Interface variants of a minibinder against a Triparma thioredoxin domain-containing protein

The binder covered a mixed surface on a thioredoxin domain-containing protein from Triparma, where loops bearing nonpolar side chains lay among strands and helices carrying polar and charged groups. All structures and binding outcomes described here came from computation, and none was measured experimentally.

Target sequence: MALQLGDPLSDFTCDSQVGEISFHDYLGSNWGLVISCPSDHLPVPTTEFGEASRLAEEFESRNVKVLGVNASSTDSHQGWVVDVKAATGQQIGFPILSDPDRLVTPLLGMSSGNPNTIRTCIFVSPAKKVAMSMSYPVTCGMNFHEILRIIDSLQTTEKNGVSTPVNWVRGQDCMLDIDMNEEKFDNVQRIDVPSRKNYLRMVSPDV

Starting binder sequence: MSSEEFEQALDDSEEAFRRATNAEQVLNVAFELVPSFAAAEPNTTPAQRRRFRALLARLATRVKEFRAERRARKAQGLPS

This is the structural model for those sequences.
Amino acid sequence: MALQLGDPLSDFTCDSQVGEISFHDYLGSNWGLVISCPSDHLPVPTTEFGEASRLAEEFESRNVKVLGVNASSTDSHQGWVVDVKAATGQQIGFPILSDPDRLVTPLLGMSSGNPNTIRTCIFVSPAKKVAMSMSYPVTCGMNFHEILRIIDSLQTTEKNGVSTPVNWVRGQDCMLDIDMNEEKFDNVQRIDVPSRKNYLRMVSPDV
Amino acid sequence: MSSEEFEQALDDSEEAFRRATNAEQVLNVAFELVPSFAAAEPNTTPAQRRRFRALLARLATRVKEFRAERRARKAQGLPS
């Protein structure tokens, strides 16, 4: 069954290199970022798990907890985290779930396509719902600046009742969608268009 | 990593575990201990391997206990 944006994510328990993890309890009231790869000891995922570890303070400051998941055993994970540290300088500081029977990845909506060639990251809201997902082919490394940008956008839009425009970065102006109320915003800028429709409204980043 | 260095890592992990006051601190102990074992594994003694497995099991159990304690305090309206 394919998960859609906004769908609730089932709870589960799963082994990791640090022992058994309970999914919802691990996340607590935080946002979650779940990063998949086919298995341990693959070149692109090694760099990605290193980068996720390097950014631990950025995730923590945003109240995001990170999880990895792949089909390798917990014994394999124990060796791989040493390789990640040697290759990237970064010690893994989040659990890597061991899902050799692929019982967990379907619960996360990660079962589409060939599991040996596709890597997915899932953004989980504090309500334990799918907020966003991205799937990457084996040859395309993730951009963690984009991952942090997406987290910023999701948190900003949820908190302030706004939308973020194209290429938005935290600190830039936001938009009001058609049905969003402008009364609580002090400095609404309107972009005039030939159609004379009033649907391009910008608001200050202080909102 | 040598057998002697791993013995020190086990000692350091037990001290950090003794000091831990929440589930996240206990998990951090495990995040450091696991790669130390993997780096030392060819040089470890059977006693050291048993000690590692026992300590990792104790850490995992303590995480569950801390989280259960937090749930129980929340259900009673006490601060977490």
């Amino acid at each position: 069954m394919a998960l859609q944006l906004g769908d609730p994510l089932s709870d589960f328990t799963c082994d990791s290199q640090v022992g058994e993890i309970s999914f919802h309890d691990y996340l607590g009231s935080n946002w979650g970022l779940v990063i998949s790869c086919p298995s341990d000891h693959l070149p692109v995922p090694t760099t990605e798990f290193g980068e996720a570890s390097r950014l631990a303070e950025e995730f923590e400051s945003r109240n995001v907890k990170v999880l990895g998941v792949n089909a390798s055993s917990t014994d394999s994970h124990q060796g791989w985290v040493v390789d990640v540290k040697a290759a990237t300088g970064q010690q893994i500081g989040f659990p890597i779930l061991s899902d050799p029977d692929r019982l967990v990845t379907p619960l996360l909506g990660m079962s589409s396509g060939n599991p040996n060639t596709i890597r997915t990251c899932i953004f989980v809201s504090p309500a334990k719902k799918v907020a966003m997902s991205m799937s990457y082919p084996v040859t395309c490394g993730m951009n963690f600046h984009e991952i942090l940008r997406i987290i910023d956008s999701l948190q900003t839009t949820e908190k302030n009742g706004v939308s973020t425009p194209v290429n938005w970065v935290r600190g830039q102006d936001c938009m009001l969608d058609i049905d969003m109320n402008e009364e609580k915003f002090d400095n609404v800028q309107r972009i005039d268009v030939p159609s004379r429709k009033n649907y391009l409204r910008m608001v200050s980043p202080d909102v | 990593m040598s057998s002697e260095e791993f013995e020190q890592a086990l000692d350091d992990s037990e001290e950090a575990f003794r000091r831990a006051t929440n589930a996240e601190q206990v998990l951090n102990v495990a995040f450091e201990l696991v790669p130390s074992f993997a780096a030392a594994e060819p040089n470890t003694t059977p006693a050291q391997r048993r000690r590692f497995r026992a300590l990792l099991a104790r850490l995992a159990t303590r995480v569950k206990e801390f989280r259960a304690e937090r749930r129980a305090r929340k259900a009673q309206g006490l601060p977490s």

The 80-residue binder met the target through its second and third helices. Each variant was made from, and compared with, the best design so far, termed the incumbent. Target residues are labelled as such throughout, and all other residues and all mutations belong to the binder.

(1) P35A/A38Q altered helix 2, where P35 rested against target V81 and A38 grazed target Q78, G79 and V82. The pair made predicted binding weaker, and the starting design was kept. The variant could not be placed reliably on the target, so no new contacts were available to explain the result.

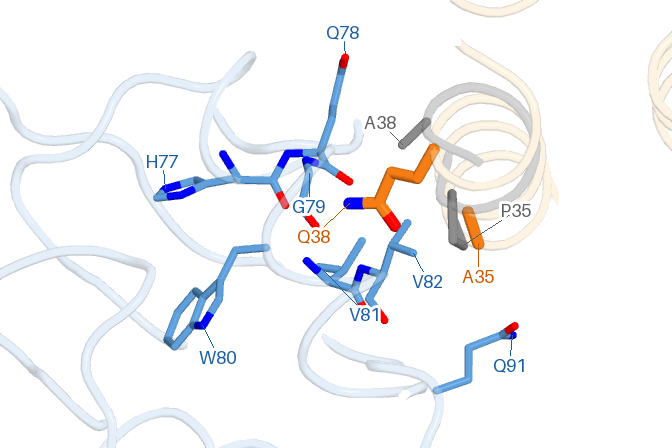
P35A/A38Q laid onto the earlier design's pose near target Q78, V81 and V82, with old side chains in gray, new ones in orange and target residues in blue. The close-ups each come from a single predicted structure, whose polar contacts are dashed; the text counts only contacts that most of the models share.

(2) E32N/R67Y changed both contacting helices. In helix 2, E32 only brushed target Q91. In helix 3, R67 lay against target D25 and Y26 and hydrogen-bonded to the backbone of target D25, but sat near the like charge of target K65. Relative to the incumbent, modelled binding was far stronger, and both mutations were carried forward. N32 formed a hydrogen bond to target Q91, while Y67 retained the packing without the backbone bond. A better-placed polar group and relief of charge repulsion may both have contributed.

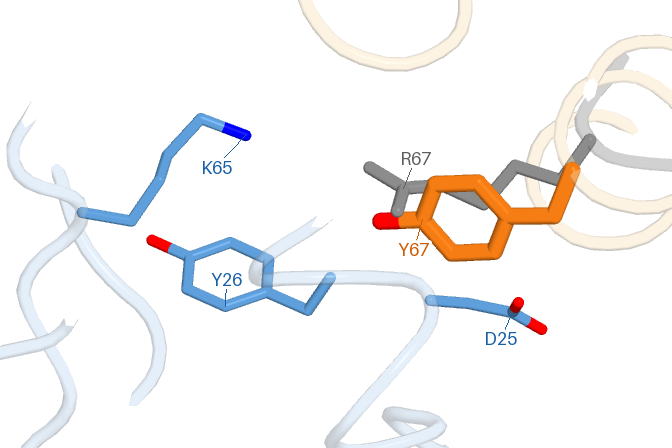
R67Y beside target D25, Y26 and K65.

(3) F31L/R70M replaced a helix 2 ring seated against target V18, G93, F94 and P95, and a helix 3 arginine hydrogen-bonded to the backbone of target D25. Adding these mutations was expected to weaken binding, and they were dropped. L31 no longer reached target P95, M70 lost the hydrogen bond, and the salt bridge from E24 to target K65 disappeared. These losses probably outweighed a new contact between P35 and target Q91.

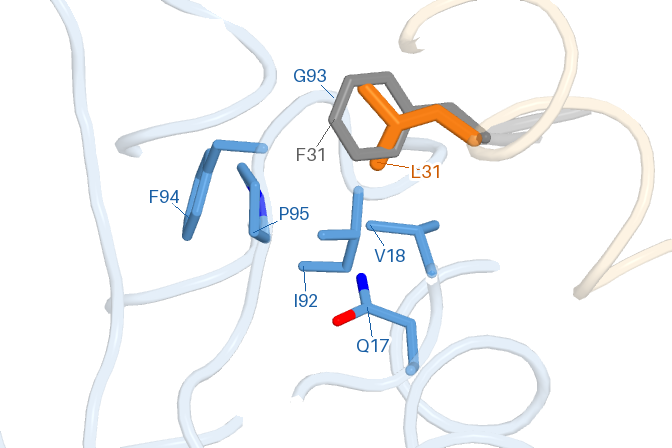
F31L with target V18, G93, F94 and P95.

(4) Y67W/L78G enlarged the ring lying on target D25 and Y26 and removed a loop side chain that had no lasting target contact. The pair seemed to leave predicted affinity about where it was, so the incumbent remained. W67 extended its packing to target I21 and S22, but the wider footprint brought no evident advantage.

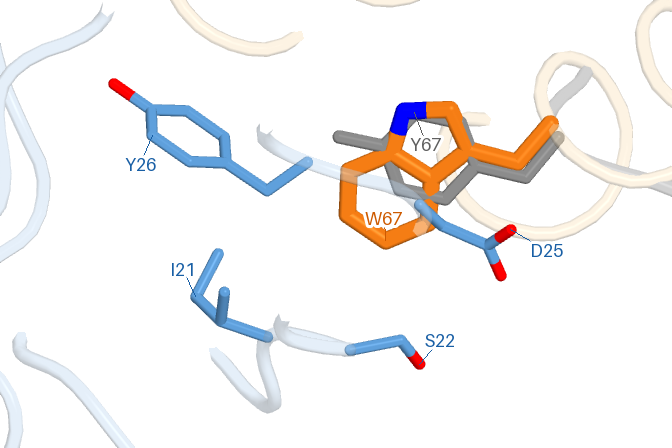
Y67W with target I21, S22, D25 and Y26.

(5) A30F/N32S affected helix 2, where A30 sat against target V18 and N32 hydrogen-bonded to target Q91. The mutations made computed binding much weaker and were not kept. F30 still touched target V18, but S32 lost the hydrogen bond, V34 parted from target Q17, and L56 from target V18. The ring may have wedged its neighbours away, while serine was probably too short to reach its partner.

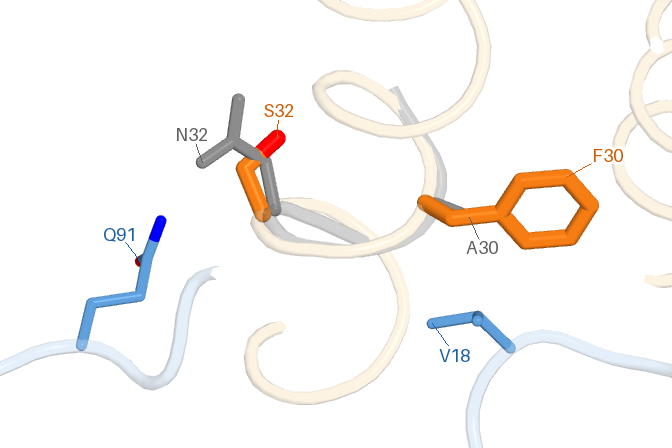
A30F/N32S near target V18 and Q91.

(6) E24L/A38Y, also in helix 2, replaced the glutamate salt-bridged to target K65 and the alanine that skimmed target Q78, G79 and V82. Against the incumbent, the variant was predicted to bind far more weakly and was set aside. L24 made no steady contact. Y38 pressed against the residues that alanine had skimmed, but V34 lost its packing with target Q17, as did R71 with target D25. The missing charge pair, crowding by tyrosine, or both could have been responsible.

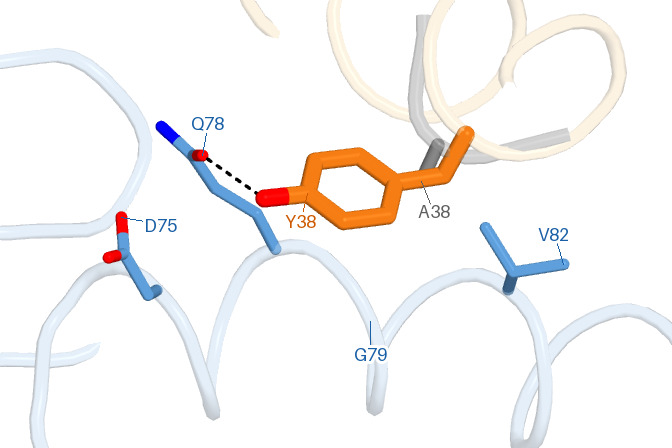
A38Y alongside target D75, Q78, G79 and V82.

(7) L27I/L56Y exchanged two leucines, L27 of helix 2 resting on target Y26 and L56 of helix 3 on target V18. Introducing the pair was expected to loosen binding greatly, and the incumbent stood. No dependable bound arrangement emerged, leaving it unclear whether the altered branching of isoleucine or the bulk of tyrosine was at fault.

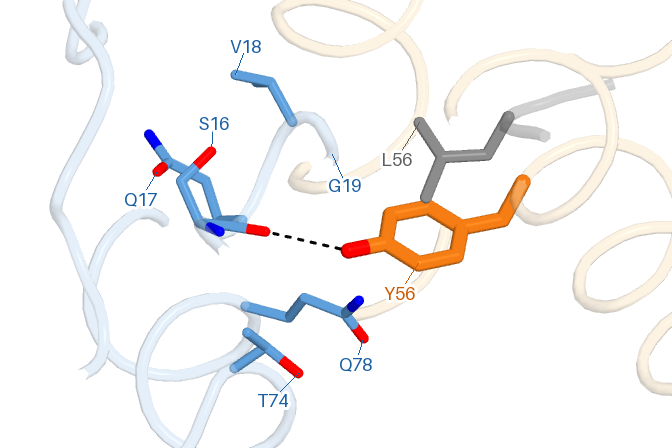
L56Y near target Q17, V18, G19 and Q78.

(8) A38F/K64H changed the alanine at the edge of target Q78, G79 and V82, together with a helix 3 lysine that lay along target E20 and formed a salt bridge to it. Modelled affinity appeared to end up far lower, and neither mutation was retained. F38 leaned on target Q78, and H64 kept the packing but traded the salt bridge for a hydrogen bond to the backbone of target E20. P35 gained contact with target Q91, whereas V34 again lost target Q17. A ring at position 38 may have displaced helix 2, compounding the lost charge pair.

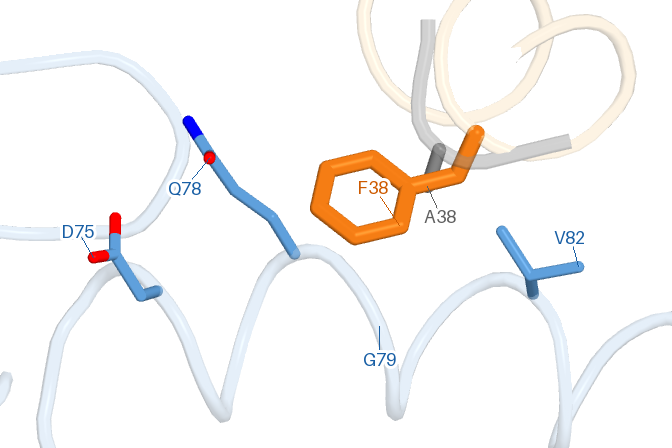
A38F alongside target D75, Q78, G79 and V82.

(9) R70Q/R71T removed two helix 3 arginines that engaged target D25, R70 through a backbone hydrogen bond and R71 through packing and a salt bridge. The change made predicted binding weaker, so both arginines stayed. Q70 had no persistent contact, and T71 scarcely reached target D25. Shorter, neutral side chains were presumably a poorer match for this acidic site.

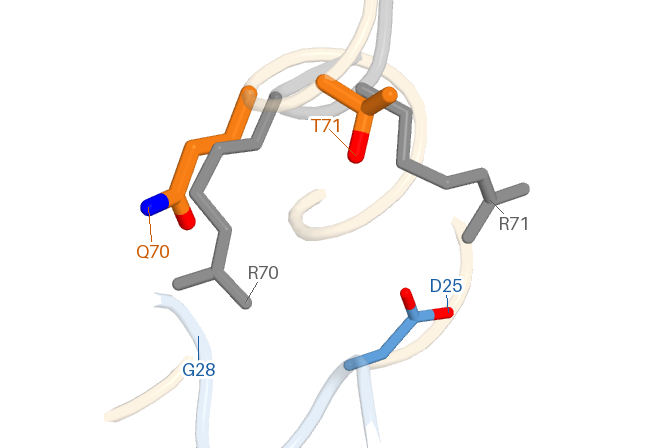
R70Q/R71T near target D25 and G28.

(10) L27I/R53Q revisited the leucine on target Y26, this time with a helix 3 arginine that made no stable target contact. Compared with the incumbent, computed binding was much weaker, and the variant was discarded. I27 made only glancing contact with target V18 and Y26, and Q53 stayed clear of the target. Poorer packing by the β-branched isoleucine was the likelier cause, although an indirect role for R53 could not be excluded.

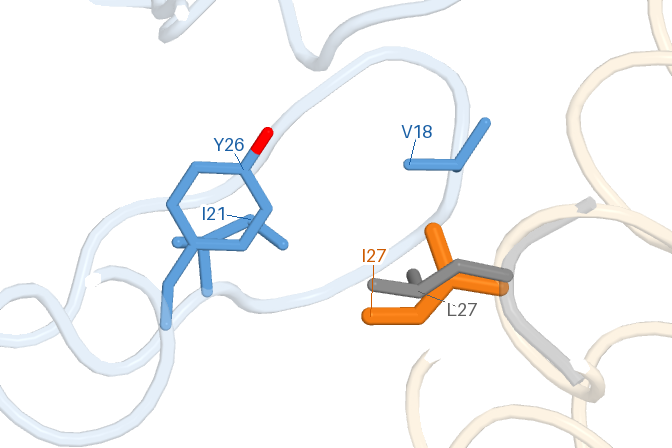
L27I with target V18, I21 and Y26.

(11) P35Y/Y67W replaced the proline, which in the incumbent lightly touched target V81, V82 and Q91, and the tyrosine on target D25 and Y26. Adding both was predicted to tighten binding, and this variant became the incumbent. Y35 packed against target V82, K85 and Q91, while W67 covered target I21, S22, D25 and Y26 and hydrogen-bonded to the backbone of target D25. The neutral outcome of variant 4 suggested that the greater reach of Y35 mattered, but P35Y was not tested alone and the two rings may have acted together.

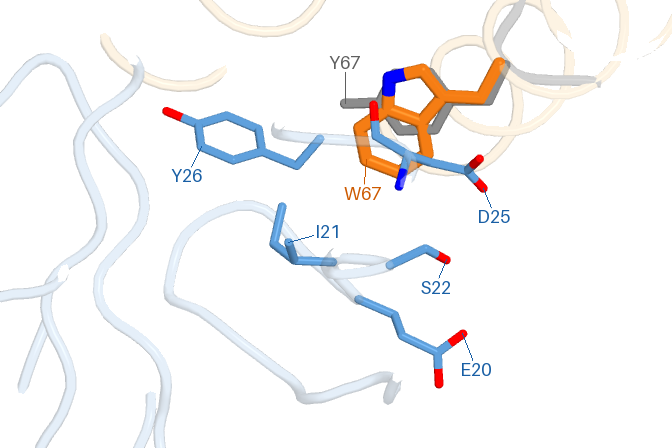
Y67W with target E20, I21, S22, D25 and Y26.

(12) S2T/L56M altered a loop serine with no steady hold on the target and the leucine on target V18. Expected affinity seemed essentially unchanged, and the incumbent was kept. T2 remained unengaged and M56 preserved the contact with target V18, although V34 slipped from target Q78. Flexible, nonpolar methionine was apparently an adequate substitute for leucine.

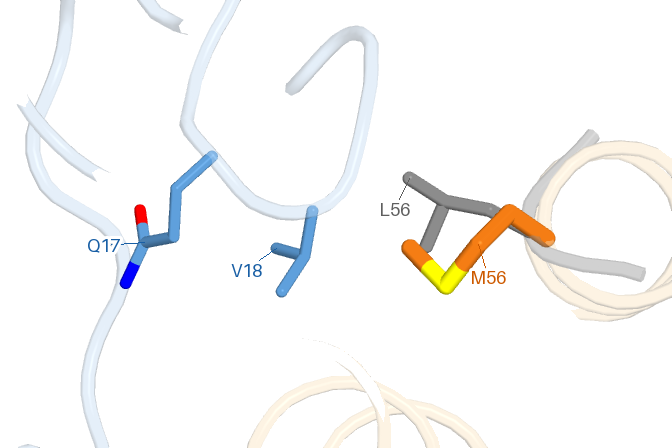
L56M beside target Q17 and V18.

(13) K64N/W67K changed the helix 3 lysine paired with target E20 and the tryptophan spanning target I21, S22, D25 and Y26. Together the mutations made modelled binding far weaker, and they were rejected. N64 hardly met target E20, and K67 kept only its packing against target D25. Losing both a salt bridge and a broad aromatic contact plausibly explained the decline, though their shares could not be separated.

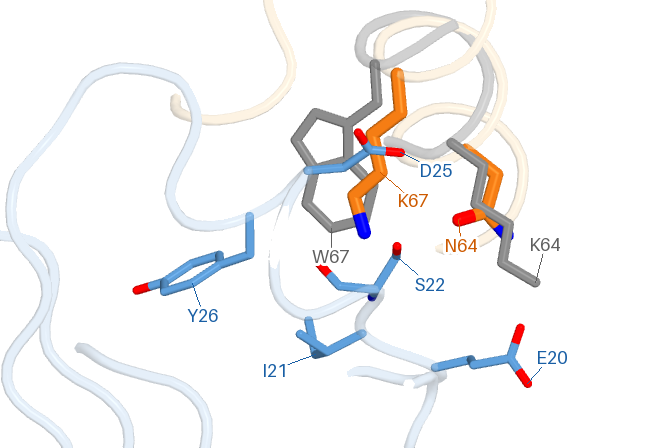
K64N/W67K with target E20, I21, S22, D25 and Y26.

(14) N32D/L56M replaced the asparagine hydrogen-bonded to target Q91 and, again, the leucine on target V18. The variant was predicted to be roughly equivalent to the incumbent and did not displace it. D32 and M56 each maintained the earlier contact. Since aspartate matches asparagine in length, reach and hydrogen bonding probably mattered more than charge at position 32.

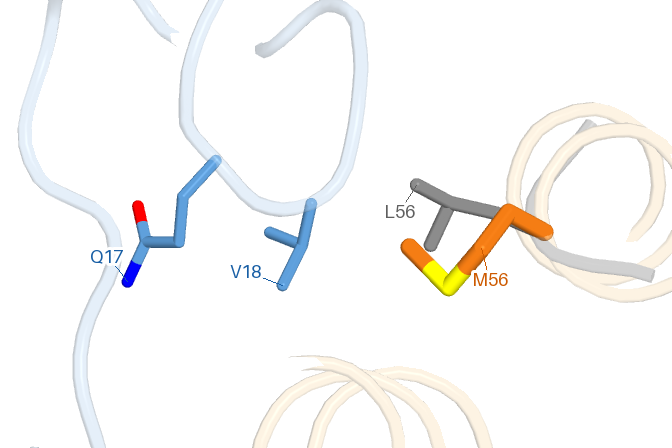
L56M with target Q17 and V18.

(15) A38L/L56W enlarged the alanine, by then seated against target Q78, and the leucine on target V18. Their addition was expected to weaken binding severely, and the incumbent remained. L38 contacted target Q78 and V82, and W56 still met target V18, but V34 lost its packing with target Q17, and K64 with target E20. Extra bulk at either site may have held the helices away from the surface.

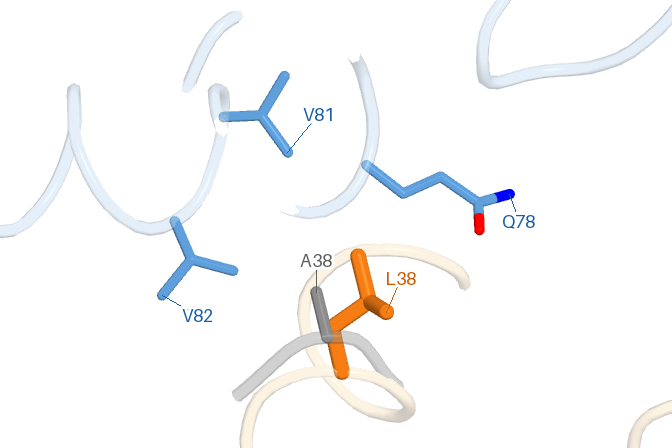
A38L near target Q78, V81 and V82.

The best design overall was variant 11, which carried E32N/P35Y/R67W relative to the start. Its interface was modelled with confidence, and its predicted binding was far stronger than that of the starting design.

Final binder sequence: MSSEEFEQALDDSEEAFRRATNAEQVLNVAFNLVYSFAAAEPNTTPAQRRRFRALLARLATRVKEFWAERRARKAQGLPS

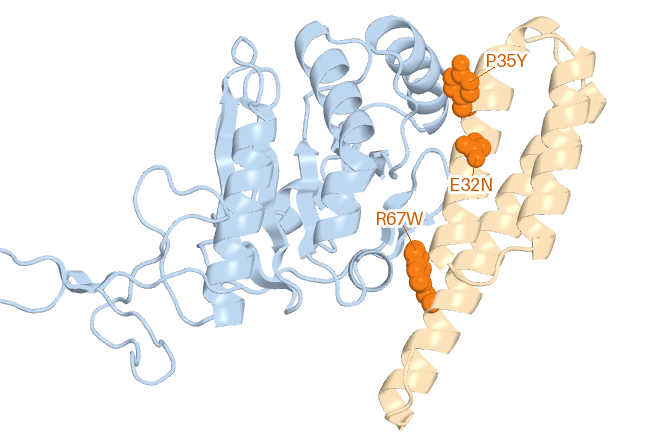
The final complex, with the target in pale blue, the binder in pale orange and side chains differing from the start as orange spheres.

Because mutations came in pairs, preferences at single positions remained inferences. At the nonpolar centre, the predictions favored phenylalanine at 31 against target V18 and the target G93–P95 loop, leucine at 27 on target Y26, and alanine at 30 with leucine or methionine at 56 around target V18. They also favored large aromatic side chains at two sites: tyrosine at 35 across target V82, K85 and Q91, and tryptophan or tyrosine at 67 over target D25 and Y26.

Among polar contacts, the predictions favored asparagine or aspartate at 32 for target Q91, E24 opposite target K65, K64 opposite target E20, and R70 and R71 at target D25. They disfavored variants that removed these charge pairs, shrank F31, put isoleucine at 27, enlarged A30 or A38, or placed a ring at 56. Added bulk at 30, 38 or 56 repeatedly coincided with V34 leaving target Q17, suggesting that a larger side chain was useful only where its neighbours could stay seated.